The target is the damage-inducible protein DinB from Maribacter. Its site combines a largely hydrophobic helical surface with an adjacent acidic loop, and the binder is an 80-residue miniprotein that meets it with two helices and a short tail.

Target sequence: MKKLVSLLCMVMAIGFAHAQENLTQSTIQGLLKGNQDQVIQLAEAFSEEQYDWRPMEGVNSVAEALLHVAGSNYFIGSKMGFAPPEEVDVMGLTKITGKKNIIAALKKSNAWVLDKVGEVESSELGSEVDFGFMKMNKLGGLLIIMEHNGEHKGQLIAYARSNNVVPPWSE

Starting binder: SDDDEEKEAMIEKMMQQLDGQLKVLRAQIKQAEDLLAEGDLDDEEEEIVEAILEALKKAKRAVIRVGNKIYIDNVFPKKF

Computed backbone of the complex, before any changes:
């Protein structure tokens, strides 16, 4: 009787722990996906000509901002231990031109990093990571990916409004 | 400050060299792919060109891997 009760308590505790195992990663993944989808919608809403627009000299254009997001996904993921796909030249991302090509590169980068968020184990969230600009942990890396995508979503909303482009979801 | 400037100059030169190598490899891969697509090769010639193409692809992957590590570790953090 006591051994069976002890076993049942242990099984329930293991089940409860597993049910919460990926809550942090899945929550961040859901928010990231939402931001990624809106950035793609904005990228599609700009005309080919508007891709070269920038609010002022020395600030990223539409094209440059989109490719910076793509590169940043690979940068943060790499610092968390995920090598970029072997065909992806991160150094060469900034040389990609054309609306169609830039959207394709961003979609590929978005899909990759979204998958990698789900691959970080809960036991690794506290593991130290040196991002170069600061030292944090893998939880910090997941949060930075989501926050950075949101930061540039906000930038691109402002770019869109400055060009009389209405964000598609606000119609 | 002087050490940082020397390191930055060396990194930029390494990236330029890797970029140049990548451009050459991409051109050579395209030439090999075009040759295979033309359909004018006999079986022995085709086998040789396919082997060269695979060697070129392996070399390209290696250049990309080295370039990514250098860029991610030394350049991208300043742009983030």
């Amino acid at each position: 009787m006591k051994k069976l009760v002890s076993l049942l308590c242990m099984v329930m505790a293991i089940g409860f722990a597993h049910a919460q195992e990926n809550l942090t990663q899945s929550t961040i993944q859901g928010l990231l996906k939402g931001n990624q989808d809106q950035v793609i919608q904005l990228a599609e809403a700009f005309s080919e000509e508007q891709y070269d627009w920038r609010p002022m000299e020395g600030v990223n254009s539409v094209a440059e901002a989109l490719l910076h997001v793509a590169g940043s996904n690979y940068f943060i993921g790499s610092k968390m231990g995920f090598a970029p796909p072997e065909e992806v030249d991160v150094m060469g991302l900034t040389k990609i031109t054309g609306k169609k090509n830039i959207i394709a590169a961003l979609k590929k980068s978005n899909a990759w990093v979204l998958d990698k968020v789900g691959e970080v184990e809960s036991s690794e969230l506290g593991s130290e990571v040196d991002f170069g600009f600061m030292k944090m942990n893998k939880l910090g890396g997941l949060l930075i990916i989501m926050e950075h995508n949101g930061e540039h979503k906000g930038q691109l909303i402002a770019y869109a409004r400055s060009n009389n482009v209405v964000p598609p979801w606000s119609e | 400050s002087d050490d940082d400037e020397e390191k930055e100059a060396m990194i930029e030169k390494m990236m330029q060299q890797l970029d140049g190598q990548l451009k050459v490899l991409r051109a050579q891969i395209k030439q090999a792919e075009d040759l295979l697509a033309e359909g004018d090769l006999d079986d022995e010639e085709e086998e040789i060109v396919e082997a060269i193409l695979e060697a070129l692809k392996k070399a390209k992957r290696a250049v990309i891997r080295v370039g990514n590590k250098i860029y991610i570790d030394n350049v991208f953090p300043k742009k983030f």

All structures and binding effects here were computed with a model, and none was measured. Each mutant was compared with the parent sequence, the best design up to that point.

## Mutant 1

The binder received M14->Q, K69->P and I72->L. Only I72 had steady contacts, with target F75 and S78. The substitutions sharply reduced predicted binding, and no reliable pose emerged. Proline lacks a backbone amide hydrogen, so P69 may have disrupted the second helix.

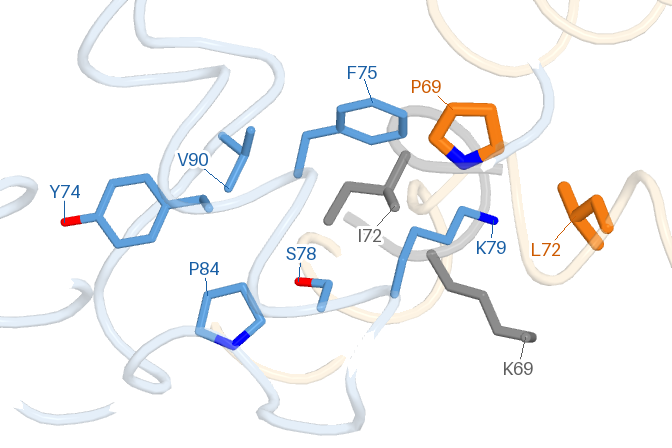
Binder I72->L and K69->P, overlaid on the parent's pose near target F75 and S78, with old side chains gray, new ones orange and target residues blue. Each close-up shows one of several predicted models, with close polar atoms joined by dashes; the text follows the consensus of the predictions, so the two can differ.

## Mutant 2

M15->L changed a first-helix residue lying against target M91, and V24->A one with no steady contact. Afterwards the binder was predicted to hold on more tightly, and this became the parent sequence. L15 kept the M91 contact, while binder F76 gained target V90 and binder R26 lost its salt bridge to target D89. These shifts do not clearly explain the gain.

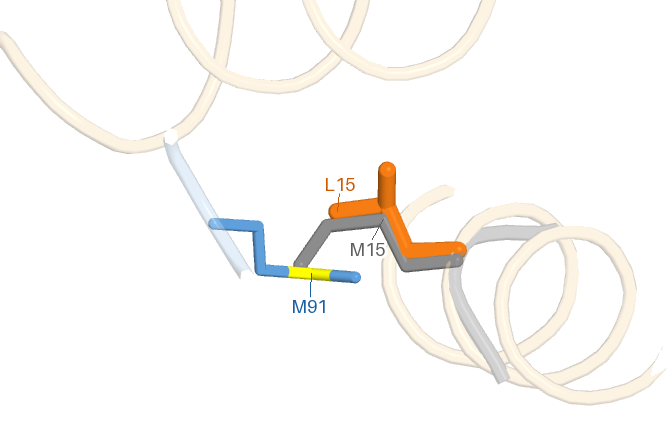
Binder M15->L beside target M91.

## Mutant 3

I64->L and F76->L altered the second helix, where I64 touched target E87 and F76 lay across target H68, G71, S72, F75 and V90. The model expected essentially unaltered binding, so the parent stayed. L76 retained only F75, but L64 spread onto target V88 and D89, and binder R26 regained its salt bridge. Either the ring was dispensable or those gains offset its loss.

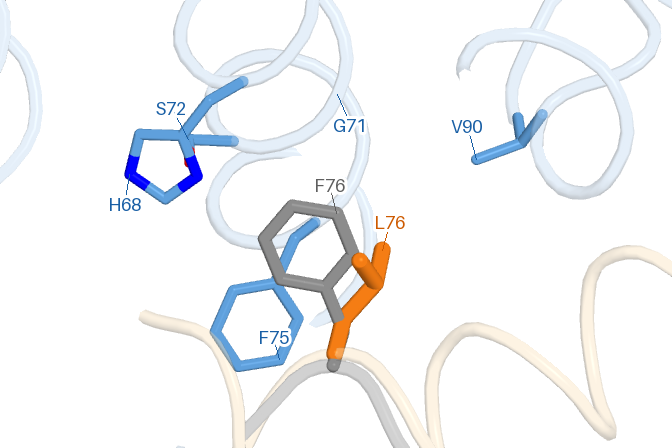
Binder F76->L near target H68, G71, S72, F75 and V90.

## Mutant 4

This mutant combined Y71->F, K79->I and F80->N. Binder Y71 rested on target V90 and M91, binder K79 grazed target H68, and F80 nestled among target S72, F75, I76, F133, I144 and H148. Predicted binding fell steeply. F71 kept its partners and I79 had no steady one, while N80 left the pocket and hydrogen-bonded to H68. Vacating that largely hydrophobic pocket was the likeliest cost.

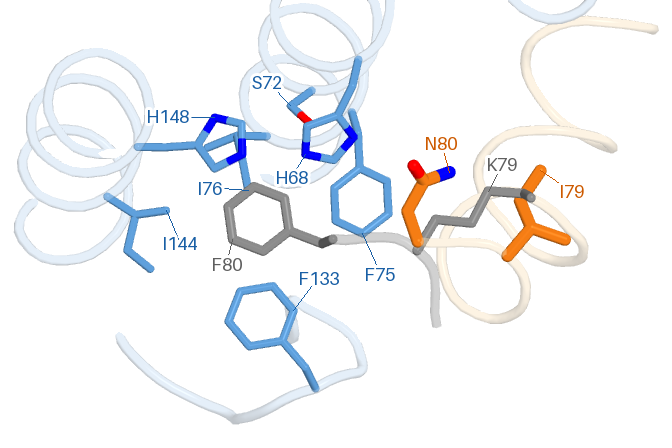
Binder F80->N and K79->I near target H68, F75, F133, I144 and H148.

## Mutant 5

L22->Q, I72->M and F76->V replaced binder residues touching, respectively, target D89, the F75/S78 pair and the patch around G71. The modelled grip was much looser than the parent's. Q22 hydrogen-bonded to D89 and M72 added target P84 and V90, but V76 reached only F75. Valine, short and a poor helix former, may have served less well there than leucine.

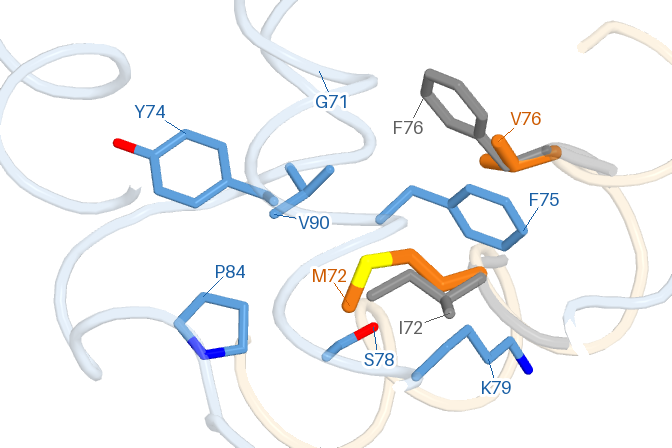
Binder I72->M and F76->V near target G71, F75, S78, P84 and V90.

## Mutant 6

L15->N, F76->V and F80->Y changed the binder's contacts with target M91, the G71 patch and the F133 pocket. The model expected greatly diminished binding and could not place the binder confidently. With several hydrophobic contacts made smaller or more polar at once, the blame could not be assigned.

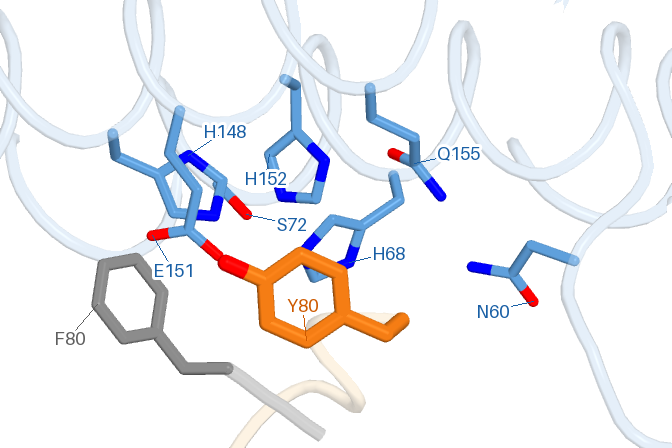
Binder F80->Y, overlaid on the parent's pose near target H68, S72, H148 and H152.

## Mutant 7

F76->Y and F80->Y added a hydroxyl to each of the binder rings flanking target F75. This cut predicted binding drastically, again leaving no dependable pose. A buried hydroxyl needs both room and a hydrogen-bond partner, and at least one of these sites presumably fell short.

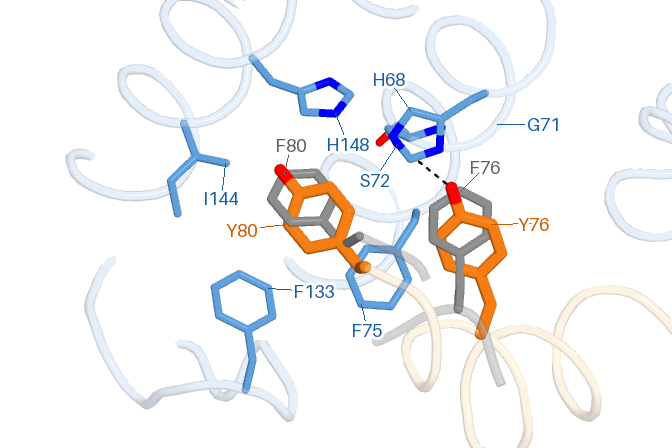
Binder F76->Y and F80->Y near target S72, F75, F133 and I144.

## Mutant 8

D19->E lengthened a binder residue that paired with target K95 close to target D89, and I72->V shortened one touching target F75 and S78. The binder was predicted to hold on more loosely. E19 kept the salt bridge and touched target M91, while V72 kept its partners and added target K79. The contacts offered no obvious explanation.

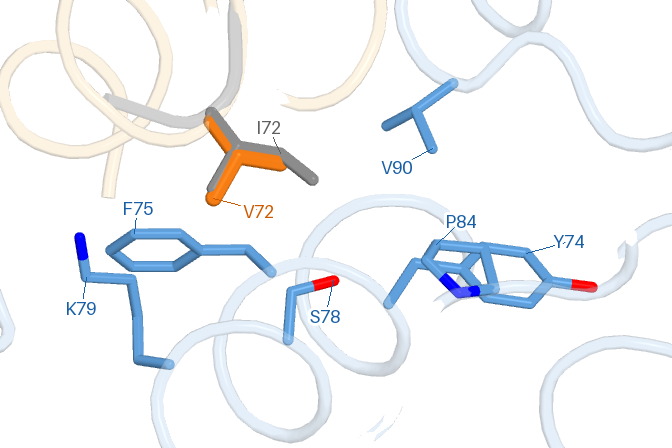
Binder I72->V near target F75, S78 and K79.

## Mutant 9

R61->N replaced the binder's salt-bridge partner for target E86, and F80->Q the ring in the pocket. Expected binding was far weaker, with no convincing pose. Losing both a charge pair and a hydrophobic anchor could account for that.

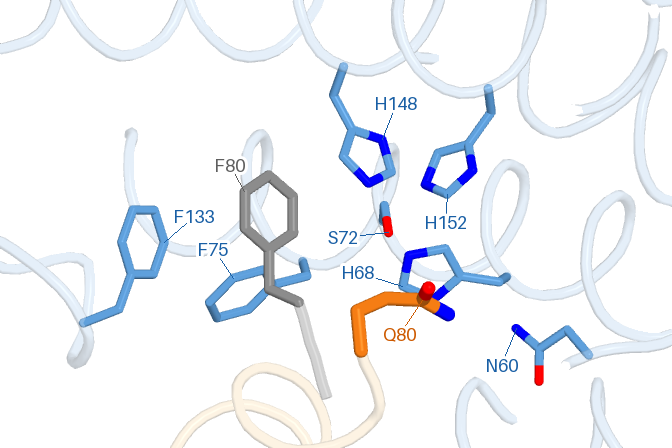
Binder F80->Q, overlaid on the parent's pose near target F75, F133 and H148.

## Mutant 10

Here D19->K accompanied F76->Y and P77->S. Binder D19 had paired with target K95, F76 had covered the G71 patch, and P77 had touched target F75 and G132. The substitutions reduced predicted binding. Y76 hydrogen-bonded to target S72 and the H68 backbone, but K19 lost the salt bridge and S77 lost G132. Since Y76 could be accommodated here, Y80 seemed the likelier problem in mutant 7.

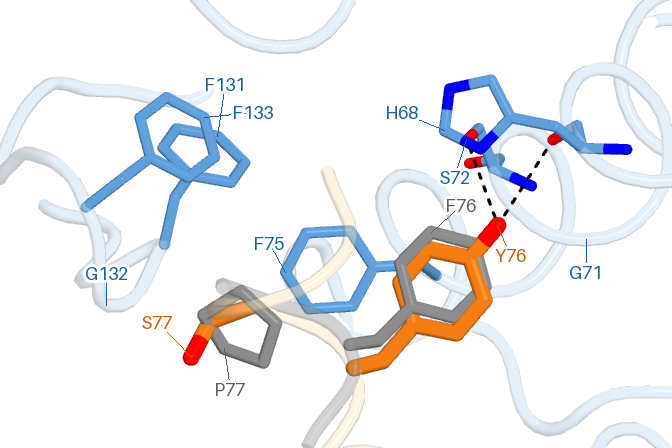
Binder F76->Y and P77->S near target H68, S72, F75 and G132.

## Mutant 11

D19->E and P77->N revisited the binder residues facing target K95 and target F75/G132. The modelled hold was far looser. E19 preserved the salt bridge, but N77 touched only F75, and binder F76 slipped off target V90. Proline may have helped shape the turn into the tail, although the milder loss with serine suggested that the replacement or its companions mattered too.

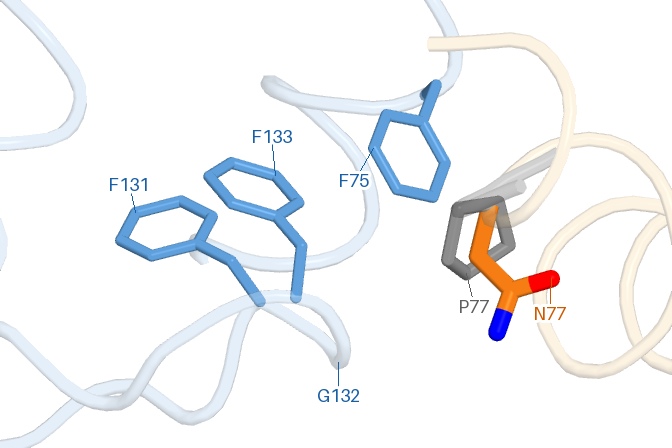
Binder P77->N near target F75, F131, G132 and F133.

## Mutant 12

The substitutions were K23->D, G67->I and I72->L. Binder K23 sat near the like-charged target K95, G67 had no steady contact, and I72 touched target F75 and S78. The model expected improved binding, and this became the parent sequence, retaining L15 and A24.

D23 removed the like-charge pairing, I67 reached target M91, and L72 lay against target F75, P84 and V90. Binder R26 also recovered its salt bridge to target D89. Less repulsion and fuller hydrophobic packing plausibly both helped, though no substitution was tested alone. Leucine's presence here further implicated the other changes in mutant 1.

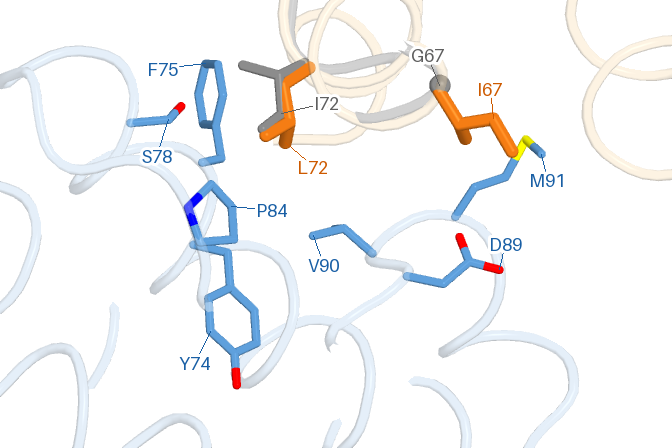
Binder I72->L and G67->I near target F75, P84, V90 and M91.

## Mutant 13

R61->N came with N68->T. Binder R61 paired with target E86, and N68 hydrogen-bonded to the backbone of target V88 and V90. Predicted binding declined. N61 still touched E86 and T68 still touched V90, but the salt bridge and hydrogen bonds were gone. Threonine probably could not reach the loop backbone as asparagine's amide had.

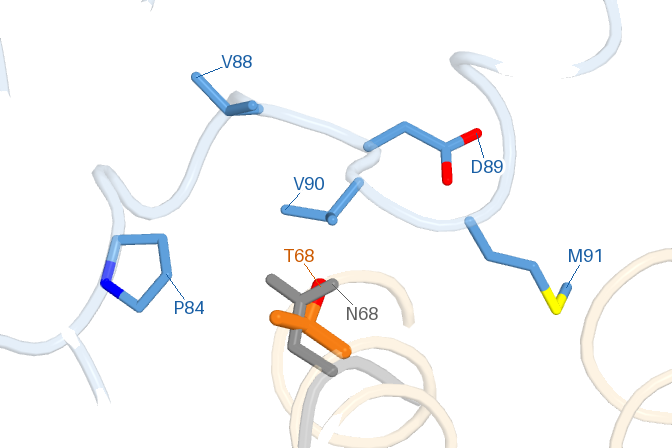
Binder N68->T near target V88, D89 and V90.

## Mutant 14

I64->T and K79->E changed binder residues that lay against target E87 and brushed target H68, respectively. The binder was expected to hold on less tightly. T64 only skimmed the acidic loop, E79 remained marginal, and binder F76 lost H68. Position 64 may need a larger hydrophobic side chain.

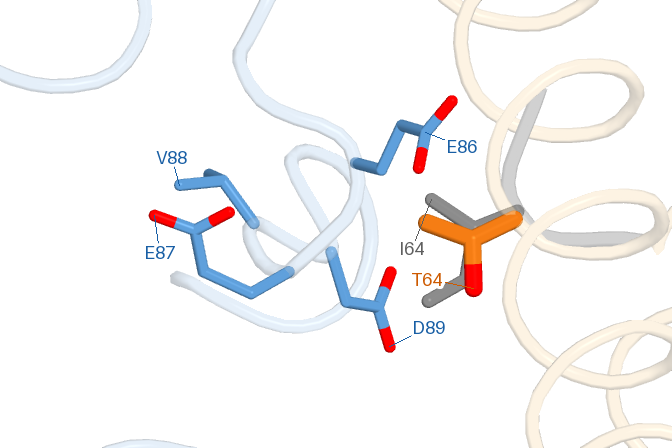
Binder I64->T near target E86, E87, V88 and D89.

## Mutant 15

N68->Q lengthened the binder's link to the target loop backbone, and F80->E put an acid in place of the pocket's ring. The model expected much poorer binding and found no trustworthy pose. Burying a charge is costly, and the longer amide may also have mismatched the loop.

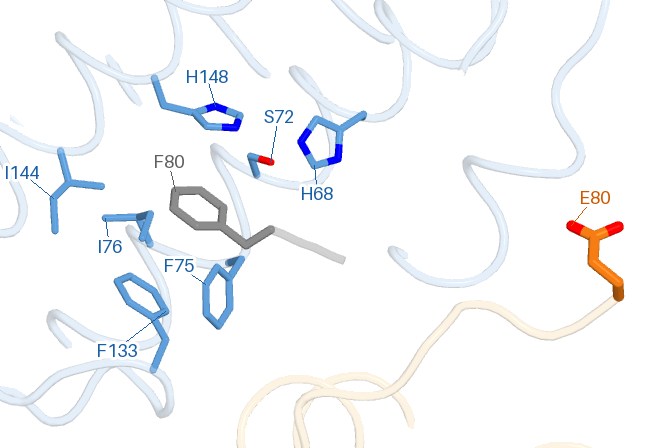
Binder F80->E, overlaid on the parent's pose near target F75, I76, F133 and I144.

## Mutant 16

I64->V and I67->F altered the binder's contacts with target E87 and M91. They lowered predicted binding substantially. V64, like threonine, hardly reached the loop. F67 touched target D89 and M91, but binder L15 and D19 both lost M91, suggesting that the ring crowded them out.

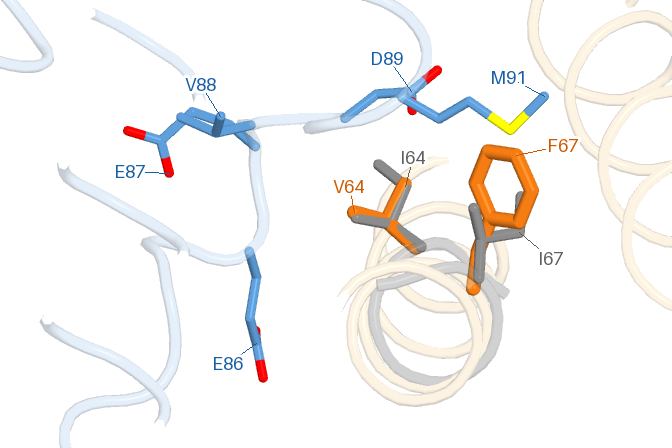
Binder I64->V and I67->F near target E87, D89 and M91.

## Mutant 17

D19->Y replaced a binder residue contacting target K95 and M91, and Y71->M one resting on target V90 and M91. The predicted hold was far weaker, and the pose was unresolved. Removing the charge pair while reshaping the packing around M91 was a plausible cause.

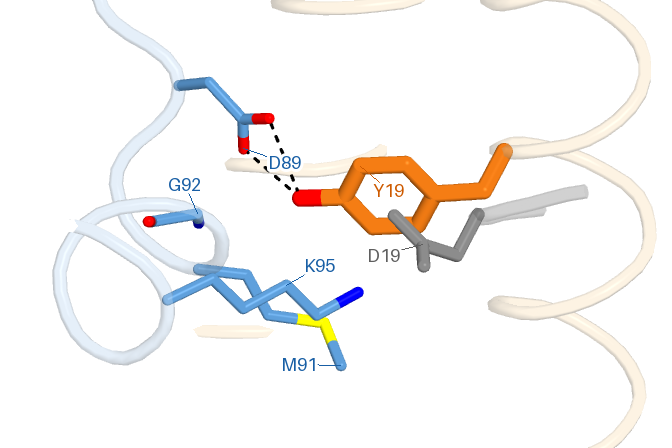
Binder D19->Y near target D89, M91 and K95.

## What the target wants

The best design was mutant 12, carrying M15->L, K23->D, V24->A, G67->I and I72->L. Its predicted binding was far better than the starting binder's, and its modelled interface was confident.

Final binder: SDDDEEKEAMIEKMLQQLDGQLDALRAQIKQAEDLLAEGDLDDEEEEIVEAILEALKKAKRAVIRVINKIYLDNVFPKKF

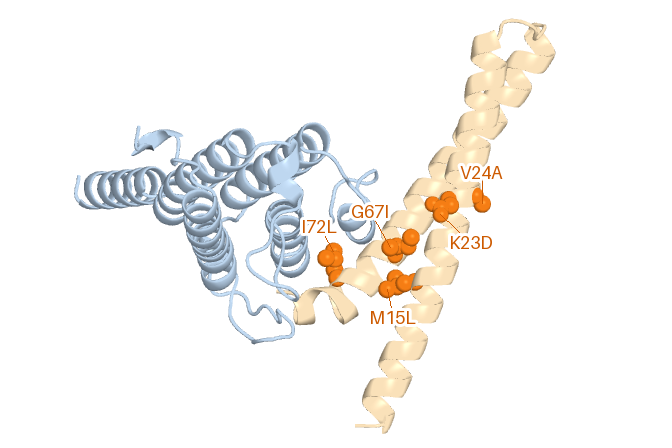
The final complex, with the target pale blue, the binder pale orange and side chains that differ from the start as orange spheres.

Most substitutions were tested in groups, so these preferences are inferences. The predictions favor phenylalanine at binder position 80, in the pocket lined by target F75, F133 and I144; every mutant that replaced it fared far worse. Around target F75 they favor binder L72, P77 and a sizeable hydrophobic residue at 76, where leucine was tolerated alongside L64. Target V90 and M91 suit a cluster of binder L15, I67 and Y71, and the acidic loop suits isoleucine or leucine at binder 64.

Among polar contacts, the predictions favor binder N68 against the loop backbone, R61 opposite target E86 and D19 opposite target K95. Binder R26 and D73 also paired with target D89 and K79, but were never varied. The model's results argue against polar replacements at binder 80, smaller side chains at 64, a bulky ring at 67, positive charge near target K95 and proline in the middle of the second helix.